# Mutating a minibinder against prefoldin subunit beta

A lone tyrosine sits on an exposed strand of prefoldin subunit beta from an unclassified Methanosphaera. It is the only aromatic residue in a site made of short strands, loops and neighboring helices, and our 74-residue minibinder lies alongside it.

The target's sequence: MDMPQNVQEQLNQFQQVQQQAQSIAMQKQTVTLQINEAKKALDELSKTDDDRDVYRTSGPLLIKTTKADSESELKDNIEMLEIRQKTIEKQEKRIASRLEELQESLQSAMNQMQQ

The starting binder's sequence: QFRLLDSSRFLLVEAGDPGEDGRPFFIFVLNEPLEPDIAYLIPATDADGRRPRYYVLEHRADGTDIVIAALRRQ

This is the structural model for those sequences.
Amino acid sequence: MDMPQNVQEQLNQFQQVQQQAQSIAMQKQTVTLQINEAKKALDELSKTDDDRDVYRTSGPLLIKTTKADSESELKDNIEMLEIRQKTIEKQEKRIASRLEELQESLQSAMNQMQQ
Amino acid sequence: QFRLLDSSRFLLVEAGDPGEDGRPFFIFVLNEPLEPDIAYLIPATDADGRRPRYYVLEHRADGTDIVIAALRRQ
Repeated sequence: MDMPQNVQEQLNQFQQVQQQAQSIAMQKQTVTLQINEAKKALDELSKTDDDRDVYRTSGPLLIKTTKADSESELKDNIEMLEIRQKTIEKQEKRIASRLEELQESLQSAMNQMQQ
Repeated sequence: QFRLLDSSRFLLVEAGDPGEDGRPFFIFVLNEPLEPDIAYLIPATDADGRRPRYYVLEHRADGTDIVIAALRRQ
């Protein structure tokens, strides 16, 4: 607690950005799991015969459809999740760069205290 | 008269975009044709009470399908 106020403020910023990094890592884990599960679902569906009766839910209803349409819908969902994953990865890079900047600022401030 | 559709007779696939508005949907693939004029209960797991517990499907002998709204577990 014997730190100058400017070092304390930079430490607070560092901790705040660390929380953002933790949040984005959790989002990345979630979207990665969602992609993996959707791909498993598509793989399971692809192994069924094309002439099977297929139904999809729509709220309280079942709507008769086809394997082909269901596969197309799953592929579209996977595409959307992969776009979201890329966005999350960009955010992760920005946060990592911000943490690196704050670490350098803290190190510089700590070195000045010794002089 | 209702009959529970045994889990060995269908493949259940959870689909949808869970990160949006954000209701998943399910795809049911029947391994075999259903017997006509029997109402089947198709189970769908509801972990938080937001999704239907069962769907009811009857395939009629004339080739039409009757769908009864999803029933919730109490």

The structures and outcomes described here all come from computation, and none has been measured.

The binder's third strand pairs with the target's strand through backbone hydrogen bonds: binder Phe26, Phe28 and Leu30 meet target Thr57, Tyr55 and Asp53, respectively. Each variant is built on and compared with the template, the best design so far, which at first is the starting binder.

## Phe25 to Leu

The binder's Phe25, on the pairing strand, rests against target Arg56 and Glu73. Is predicted binding stronger or weaker with leucine here?

Much weaker, and the model finds no reliable placement for the binder. A flat aromatic ring can lie along an arginine side chain, an arrangement that branched leucine probably cannot copy.

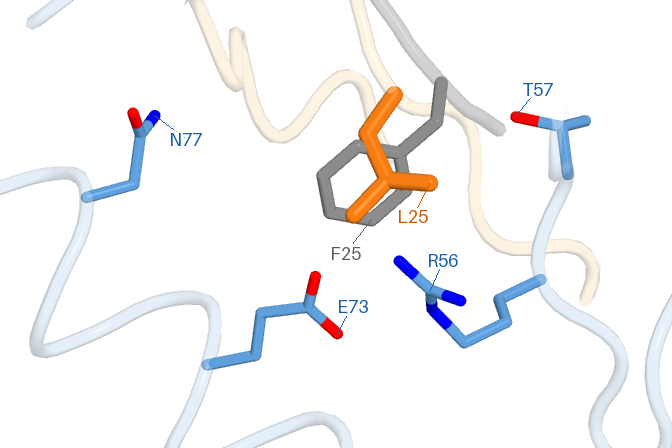
Phe25 to Leu near target Arg56, Thr57, Glu73 and Asn77, with the old side chain in gray, the new one in orange and target residues in blue. These views use one predicted model apiece and draw its polar contacts as dashes; the discussion ignores those that don't recur across predictions.

## Asp65 to Ser

On the binder's sixth strand, Asp65 leans on target Tyr55 and hydrogen-bonds to it. Does serine make the modelled binding tighter, looser or the same?

Looser, with an uncertain binding position. Serine is polar too, but may be too small to cover the tyrosine.

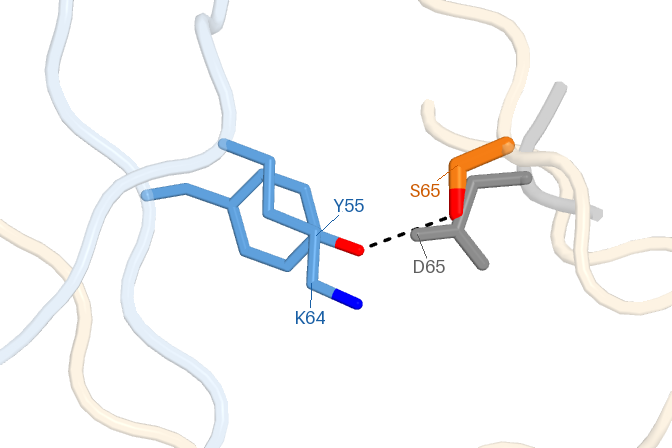
Asp65 to Ser beside target Tyr55 and Lys64.

## Leu30 to Glu

Binder Leu30 pairs its backbone with target Asp53 and packs against that residue. Suppose it becomes glutamate: what happens to binding?

It is predicted to weaken, and no convincing complex forms. A charged group replacing a nonpolar contact is a plausible cause, with the nearby aspartate perhaps adding repulsion.

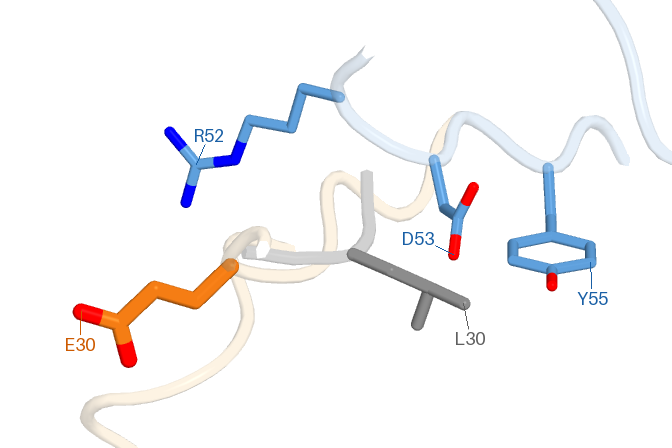
Leu30 to Glu near target Arg52, Asp53 and Tyr55.

## Leu30 to Lys

Now the same leucine, lying against target Asp53, takes a positive charge. Is lysine a predicted upgrade on the template?

No, it is a large downgrade, again without a trustworthy placement. Both charges fail, which suggests that leucine's nonpolar surface matters more than any pairing with the aspartate's charge.

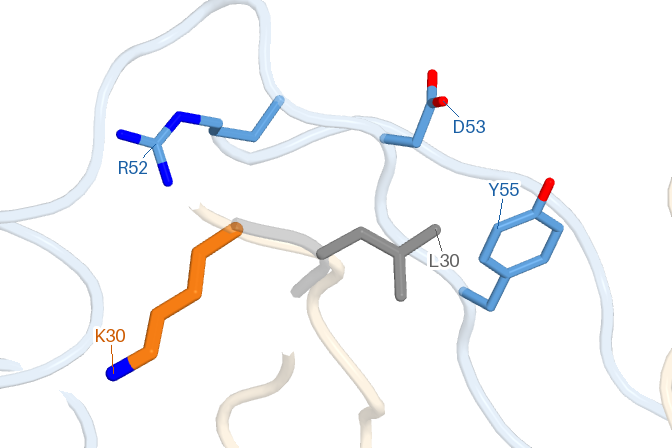
Leu30 to Lys, laid onto the template's pose, near target Arg52, Asp53 and Tyr55.

## Val29 to Ala

Binder Val29 nestles among target Thr48, Arg52 and Val54. Would you call the alanine variant better, worse or a tie?

Far worse in the prediction, which leaves its docking unresolved. Losing two methyl groups likely opens a gap, and alanine also favors a strand less than valine does.

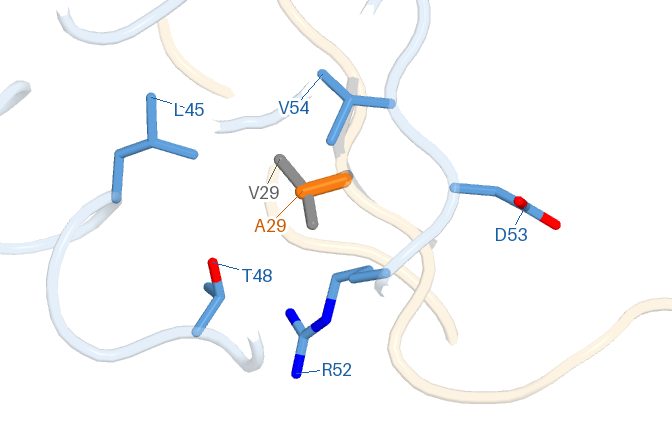
Val29 to Ala among target Leu45, Thr48, Arg52, Asp53 and Val54.

## Asp65 to Tyr

Here a large aromatic replaces the binder aspartate that touches and hydrogen-bonds to target Tyr55. What does that do to binding?

Predicted binding becomes weaker. The new ring packs on target Tyr55 and Leu62, and the binder shifts, gaining backbone hydrogen bonds to target Leu62 and Pro60. Meanwhile binder Val29, Leu30 and Asn31 each lose a contact, to target Thr48, Asp53 and Arg52 respectively. Making room for the ring seems to cost more than it earns.

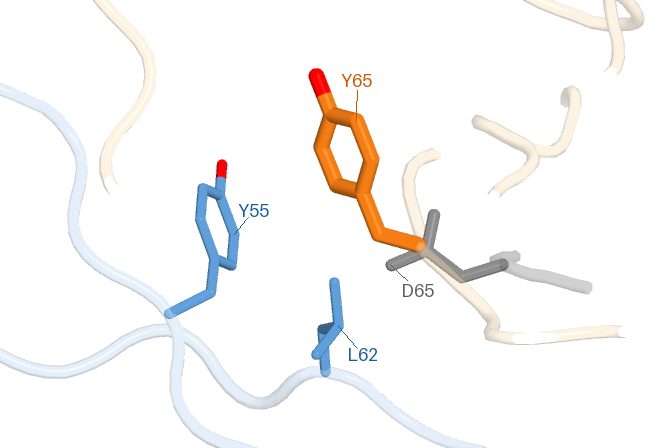
Asp65 to Tyr beside target Tyr55 and Leu62, with the old binder laid onto the new pose.

## Phe25 to Tyr and Leu30 to Val

Binder Phe25, against target Arg56 and Glu73, gains a hydroxyl, while Leu30, against target Asp53, gets shorter. Stronger or weaker?

The predicted binding is much weaker, and the binder has no dependable position. The hydroxyl may crowd its neighbors or the valine may fall short, but this pair cannot tell us which.

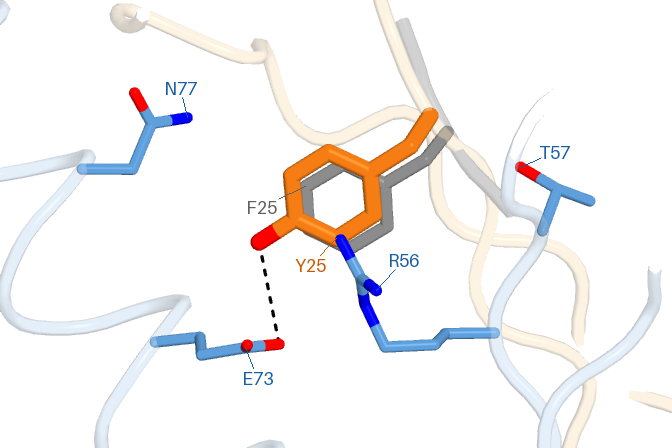
Phe25 to Tyr near target Arg56, Thr57, Glu73 and Asn77.

## Asp17 to Lys and Val67 to Ala

Asp17, on the binder's second strand, only grazes target Asn77. Val67, on its sixth, packs against target Leu61 and Leu62. What is the verdict on this pair: tighter, looser or the same?

About the same, as modelled, so the template stays. Lys17 brings a positive charge close to target Arg56, and Ala67 keeps only the Leu62 contact. Both look like costs, and the contacts do not explain why they are tolerated.

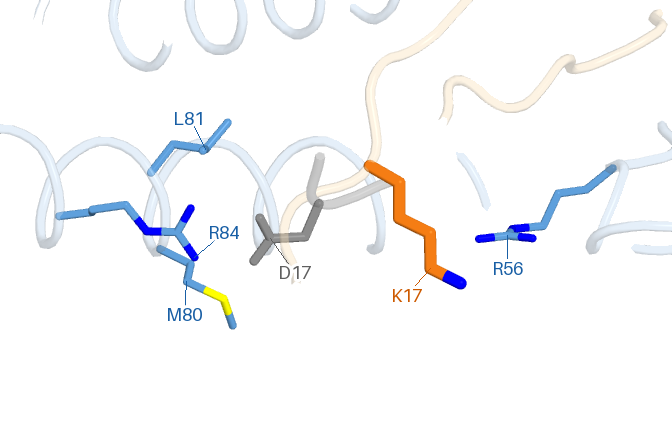
Asp17 to Lys near target Arg56, Met80, Leu81 and Arg84.

## Gly19 to Glu and Leu30 to Asp

Gly19, in a binder loop, brushes target Arg84, and Leu30 sits against target Asp53. What if both become acidic?

Binding is expected to fall sharply, and the model cannot settle on a complex. Aspartate at position 30 fits the earlier trouble with charges there, though losing a flexible loop glycine could also contribute.

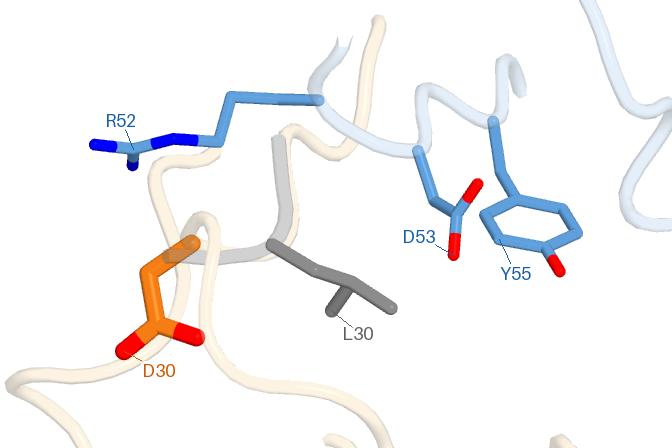
Leu30 to Asp, laid onto the template's pose, near target Arg52, Asp53 and Tyr55.

## Phe28 to Trp and Ala69 to Pro

Binder Phe28 pairs its backbone with target Tyr55 and sets its ring on target Thr57 and Leu62. Ala69, in a binder loop, lightly touches target Pro60. Do tryptophan and proline make an upgrade?

No, they make a steep predicted downgrade with no credible docking. Tryptophan may overfill the middle of the interface, or proline may distort the loop.

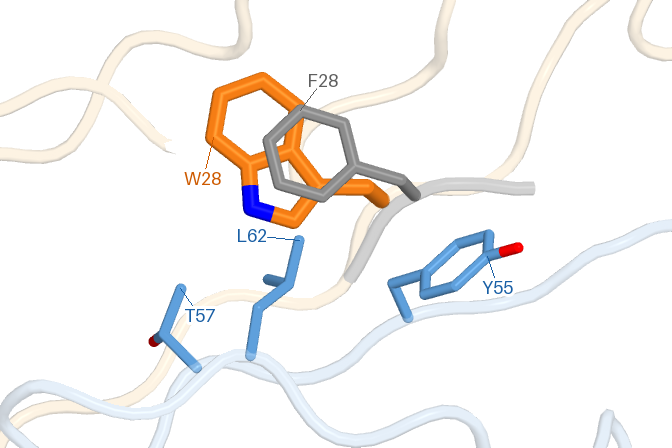
Phe28 to Trp beside target Tyr55, Thr57 and Leu62.

## Leu30 to Met

This time the binder leucine against target Asp53 gives way to another nonpolar residue. Is methionine better, worse or a tie?

Worse, the model says. Met30 keeps the backbone bond and packing with target Asp53, and even reaches target Tyr55. Its contacts offer no explanation, though a more flexible side chain may be costlier to hold still.

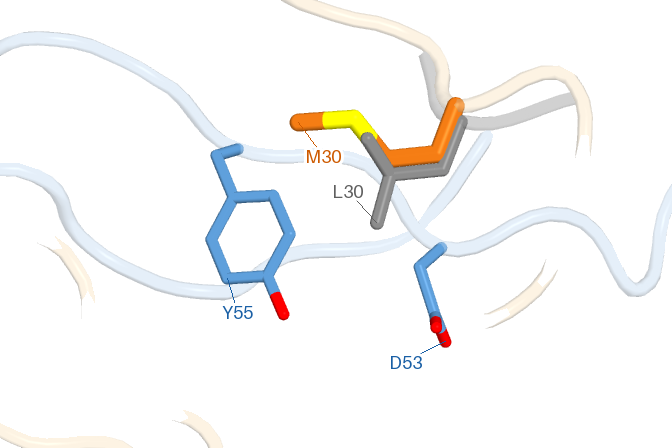
Leu30 to Met beside target Asp53 and Tyr55.

## Asn31 to Tyr and Val67 to Leu

Just past the pairing strand, binder Asn31 hydrogen-bonds to target Arg52, while Val67 lies on target Leu61 and Leu62. What follows from enlarging both?

Computed binding becomes far weaker, and the binder's placement is in doubt. Tyrosine might disrupt the hydrogen bonding, or leucine might crowd the target's own leucines.

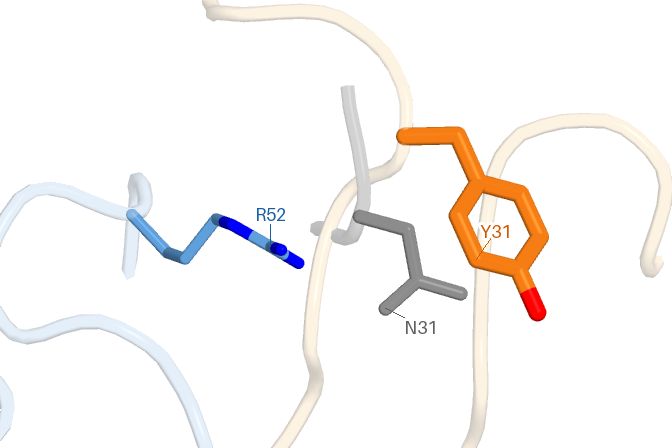
Asn31 to Tyr, laid onto the template's pose, beside target Arg52.

## Gly16 to Pro

Gly16, on the binder's second strand, makes only faint contact with target Asn77. Does proline give stronger or weaker binding?

Much stronger in the prediction, and this variant becomes the template. Pro16 packs on Gln34, Glu37 and Ala38 of a target helix, although binder Ile27 eases off target Ser70 and Val67 off target Leu61. Proline often disrupts strands, but here it probably supplies a compact nonpolar surface and stiffens the backbone before a loop.

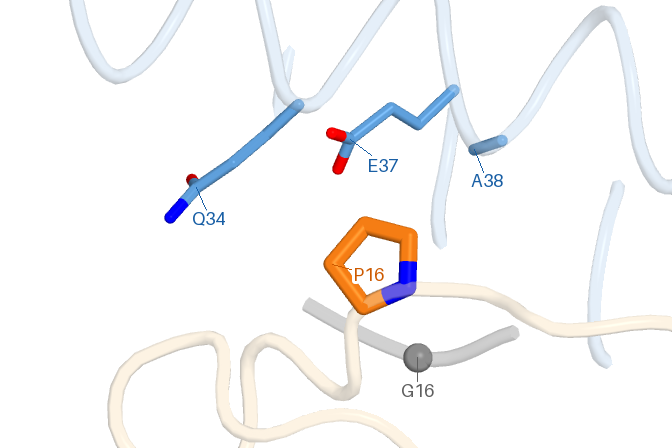
Gly16 to Pro beside target Gln34, Glu37 and Ala38, with the old binder laid onto the new pose.

## Phe26 to Ala and Ile27 to Thr

In the Pro16 template, binder Phe26 packs on target Thr57 and holds it with backbone hydrogen bonds. Ile27 lightly touches target Leu45, Val54, Tyr55, Arg56, Ser70 and Leu74. With both made smaller, is binding tighter, looser or the same?

Far looser, by prediction. Ala26 retains the contacts with Thr57, while Thr27 no longer reaches Leu45 or Leu74. A polar group in that greasy recess is a reasonable suspect, but the missing ring could matter too.

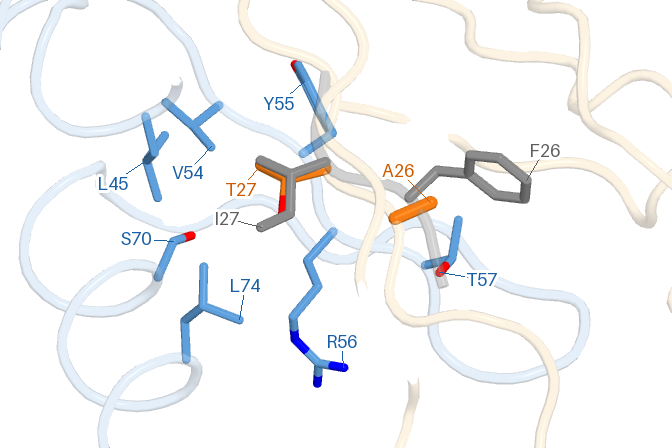
Phe26 to Ala and Ile27 to Thr near target Leu45, Val54, Tyr55, Arg56, Thr57, Ser70 and Leu74.

## Phe26 to Leu

Suppose only binder Phe26, the partner of target Thr57, changes, this time to leucine. How does binding respond?

Little change is predicted, and the template is kept. Leu26 preserves the hydrogen bonds and packing, though binder Phe28 loses its contact with Thr57. Backbone bonds need no aromatic ring, which may explain the tolerance.

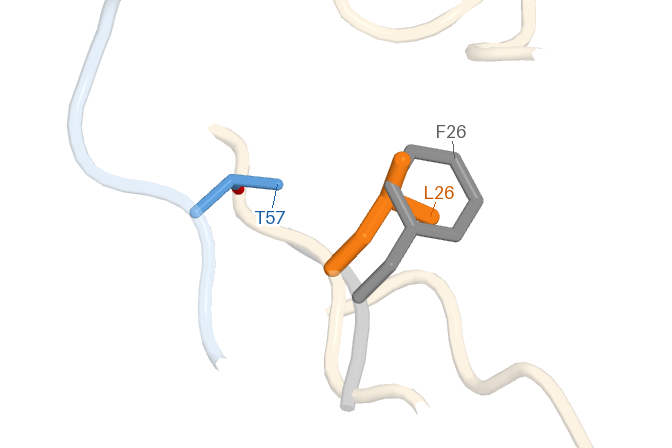
Phe26 to Leu beside target Thr57.

## Leu12 to Ala and Phe26 to Leu

Leucine again replaces binder Phe26 against target Thr57. With it comes alanine for Leu12, a second-strand residue that skims target Glu44. Is this an upgrade?

Yes, it is a predicted upgrade, and both mutations join Pro16 in the template. Ala12 still only skims Glu44 and Leu26 keeps its hold on Thr57, but binder Val13 now packs on Glu44. Since Leu26 alone was neutral, the gain appears to need Ala12, which may let the strand settle closer to the helix.

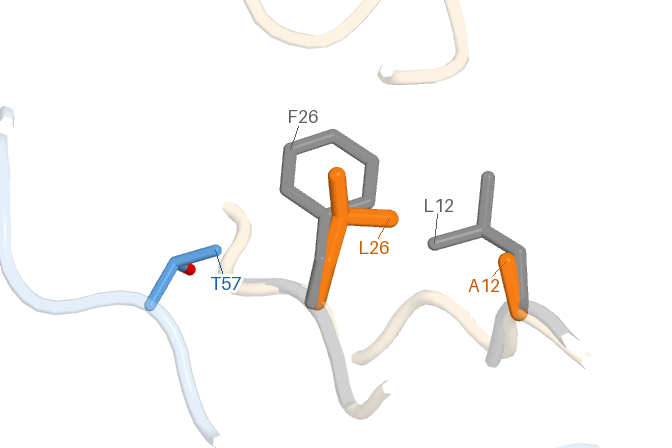
Phe26 to Leu beside target Thr57, in the variant that also carries Leu12 to Ala.

## Ala15 to Trp and Pro33 to Arg

Binder Ala15, on the second strand, lies loosely against target Ala38, Ala41 and Leu74. Pro33, in a binder loop, just reaches target Asp53. Is the bulkier pair better, worse or a tie?

Much worse as computed, with no well-defined complex. Light contact need not mean room for tryptophan, and removing the proline could also loosen the loop.

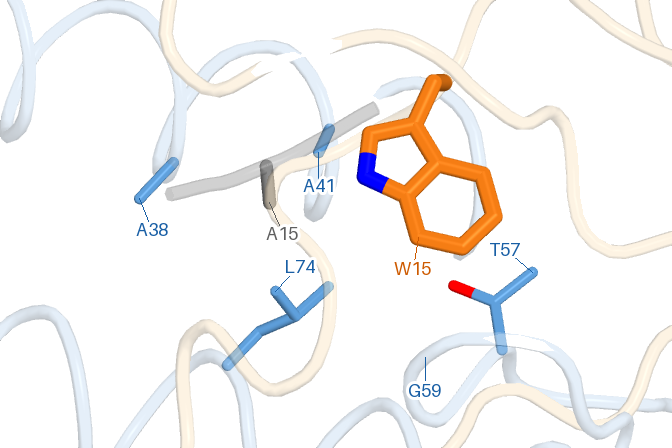
Ala15 to Trp, laid onto the template's pose, near target Ala38, Ala41, Thr57, Gly59 and Leu74.

## Asp65 to Val

In the current template, binder Asp65 hydrogen-bonds to target Tyr55 and forms a salt bridge with target Lys64. What is the consequence of putting valine here?

Predicted binding is essentially unchanged, and the mutation is not kept. Val65 trades both polar interactions for packing on Tyr55. Serine and tyrosine fared worse, albeit on an earlier template, so a moderate size may count for more than charge.

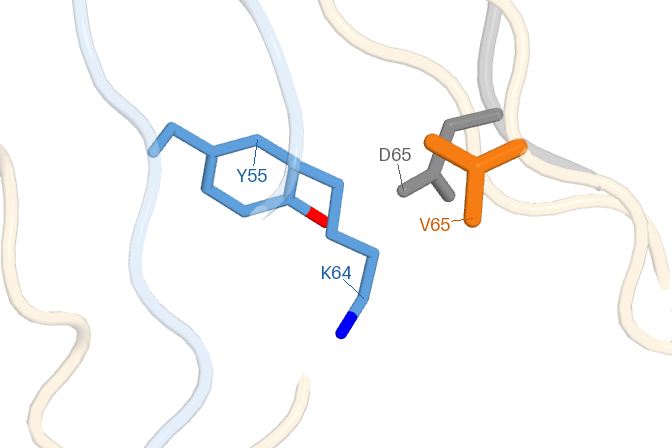
Asp65 to Val beside target Tyr55 and Lys64.

## What this target wants from a binder

The best design carries Leu12 to Ala, Gly16 to Pro and Phe26 to Leu. It is predicted to bind far better than the starting binder, with a confidently modelled interface.

Its sequence: QFRLLDSSRFLAVEAPDPGEDGRPFLIFVLNEPLEPDIAYLIPATDADGRRPRYYVLEHRADGTDIVIAALRRQ

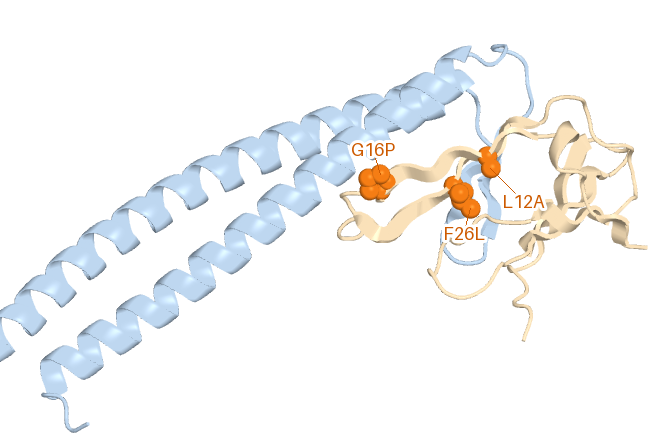
The final complex, with the target in pale blue, the binder in pale orange and side chains that differ from the start as orange spheres.

The predictions favor a binder strand that pairs with the target from Asp53 to Thr57 and carries well-fitted nonpolar side chains. That means phenylalanine at binder position 25 against target Arg56 and Glu73, valine at 29 against target Val54, and leucine at 30. Position 26 accepts leucine or phenylalanine. Binder Ile27, Phe28 and Asn31 seem worth keeping, although they were only changed in paired mutations.

Against the target's helix, the model favors compact residues, above all proline at binder position 16, with alanine at 12 leaving Val13 to pack. On the other flank, binder position 65 suits aspartate or valine beside target Tyr55. The binder's own Tyr55, never mutated, covers target Thr57, Pro60, Leu61 and Leu62.

The predictions argue against charge at binder position 30, a smaller side chain at 29 and leucine in place of the ring at 25. They also counsel caution with added bulk, since every variant that introduces a tyrosine or tryptophan is predicted to bind more weakly.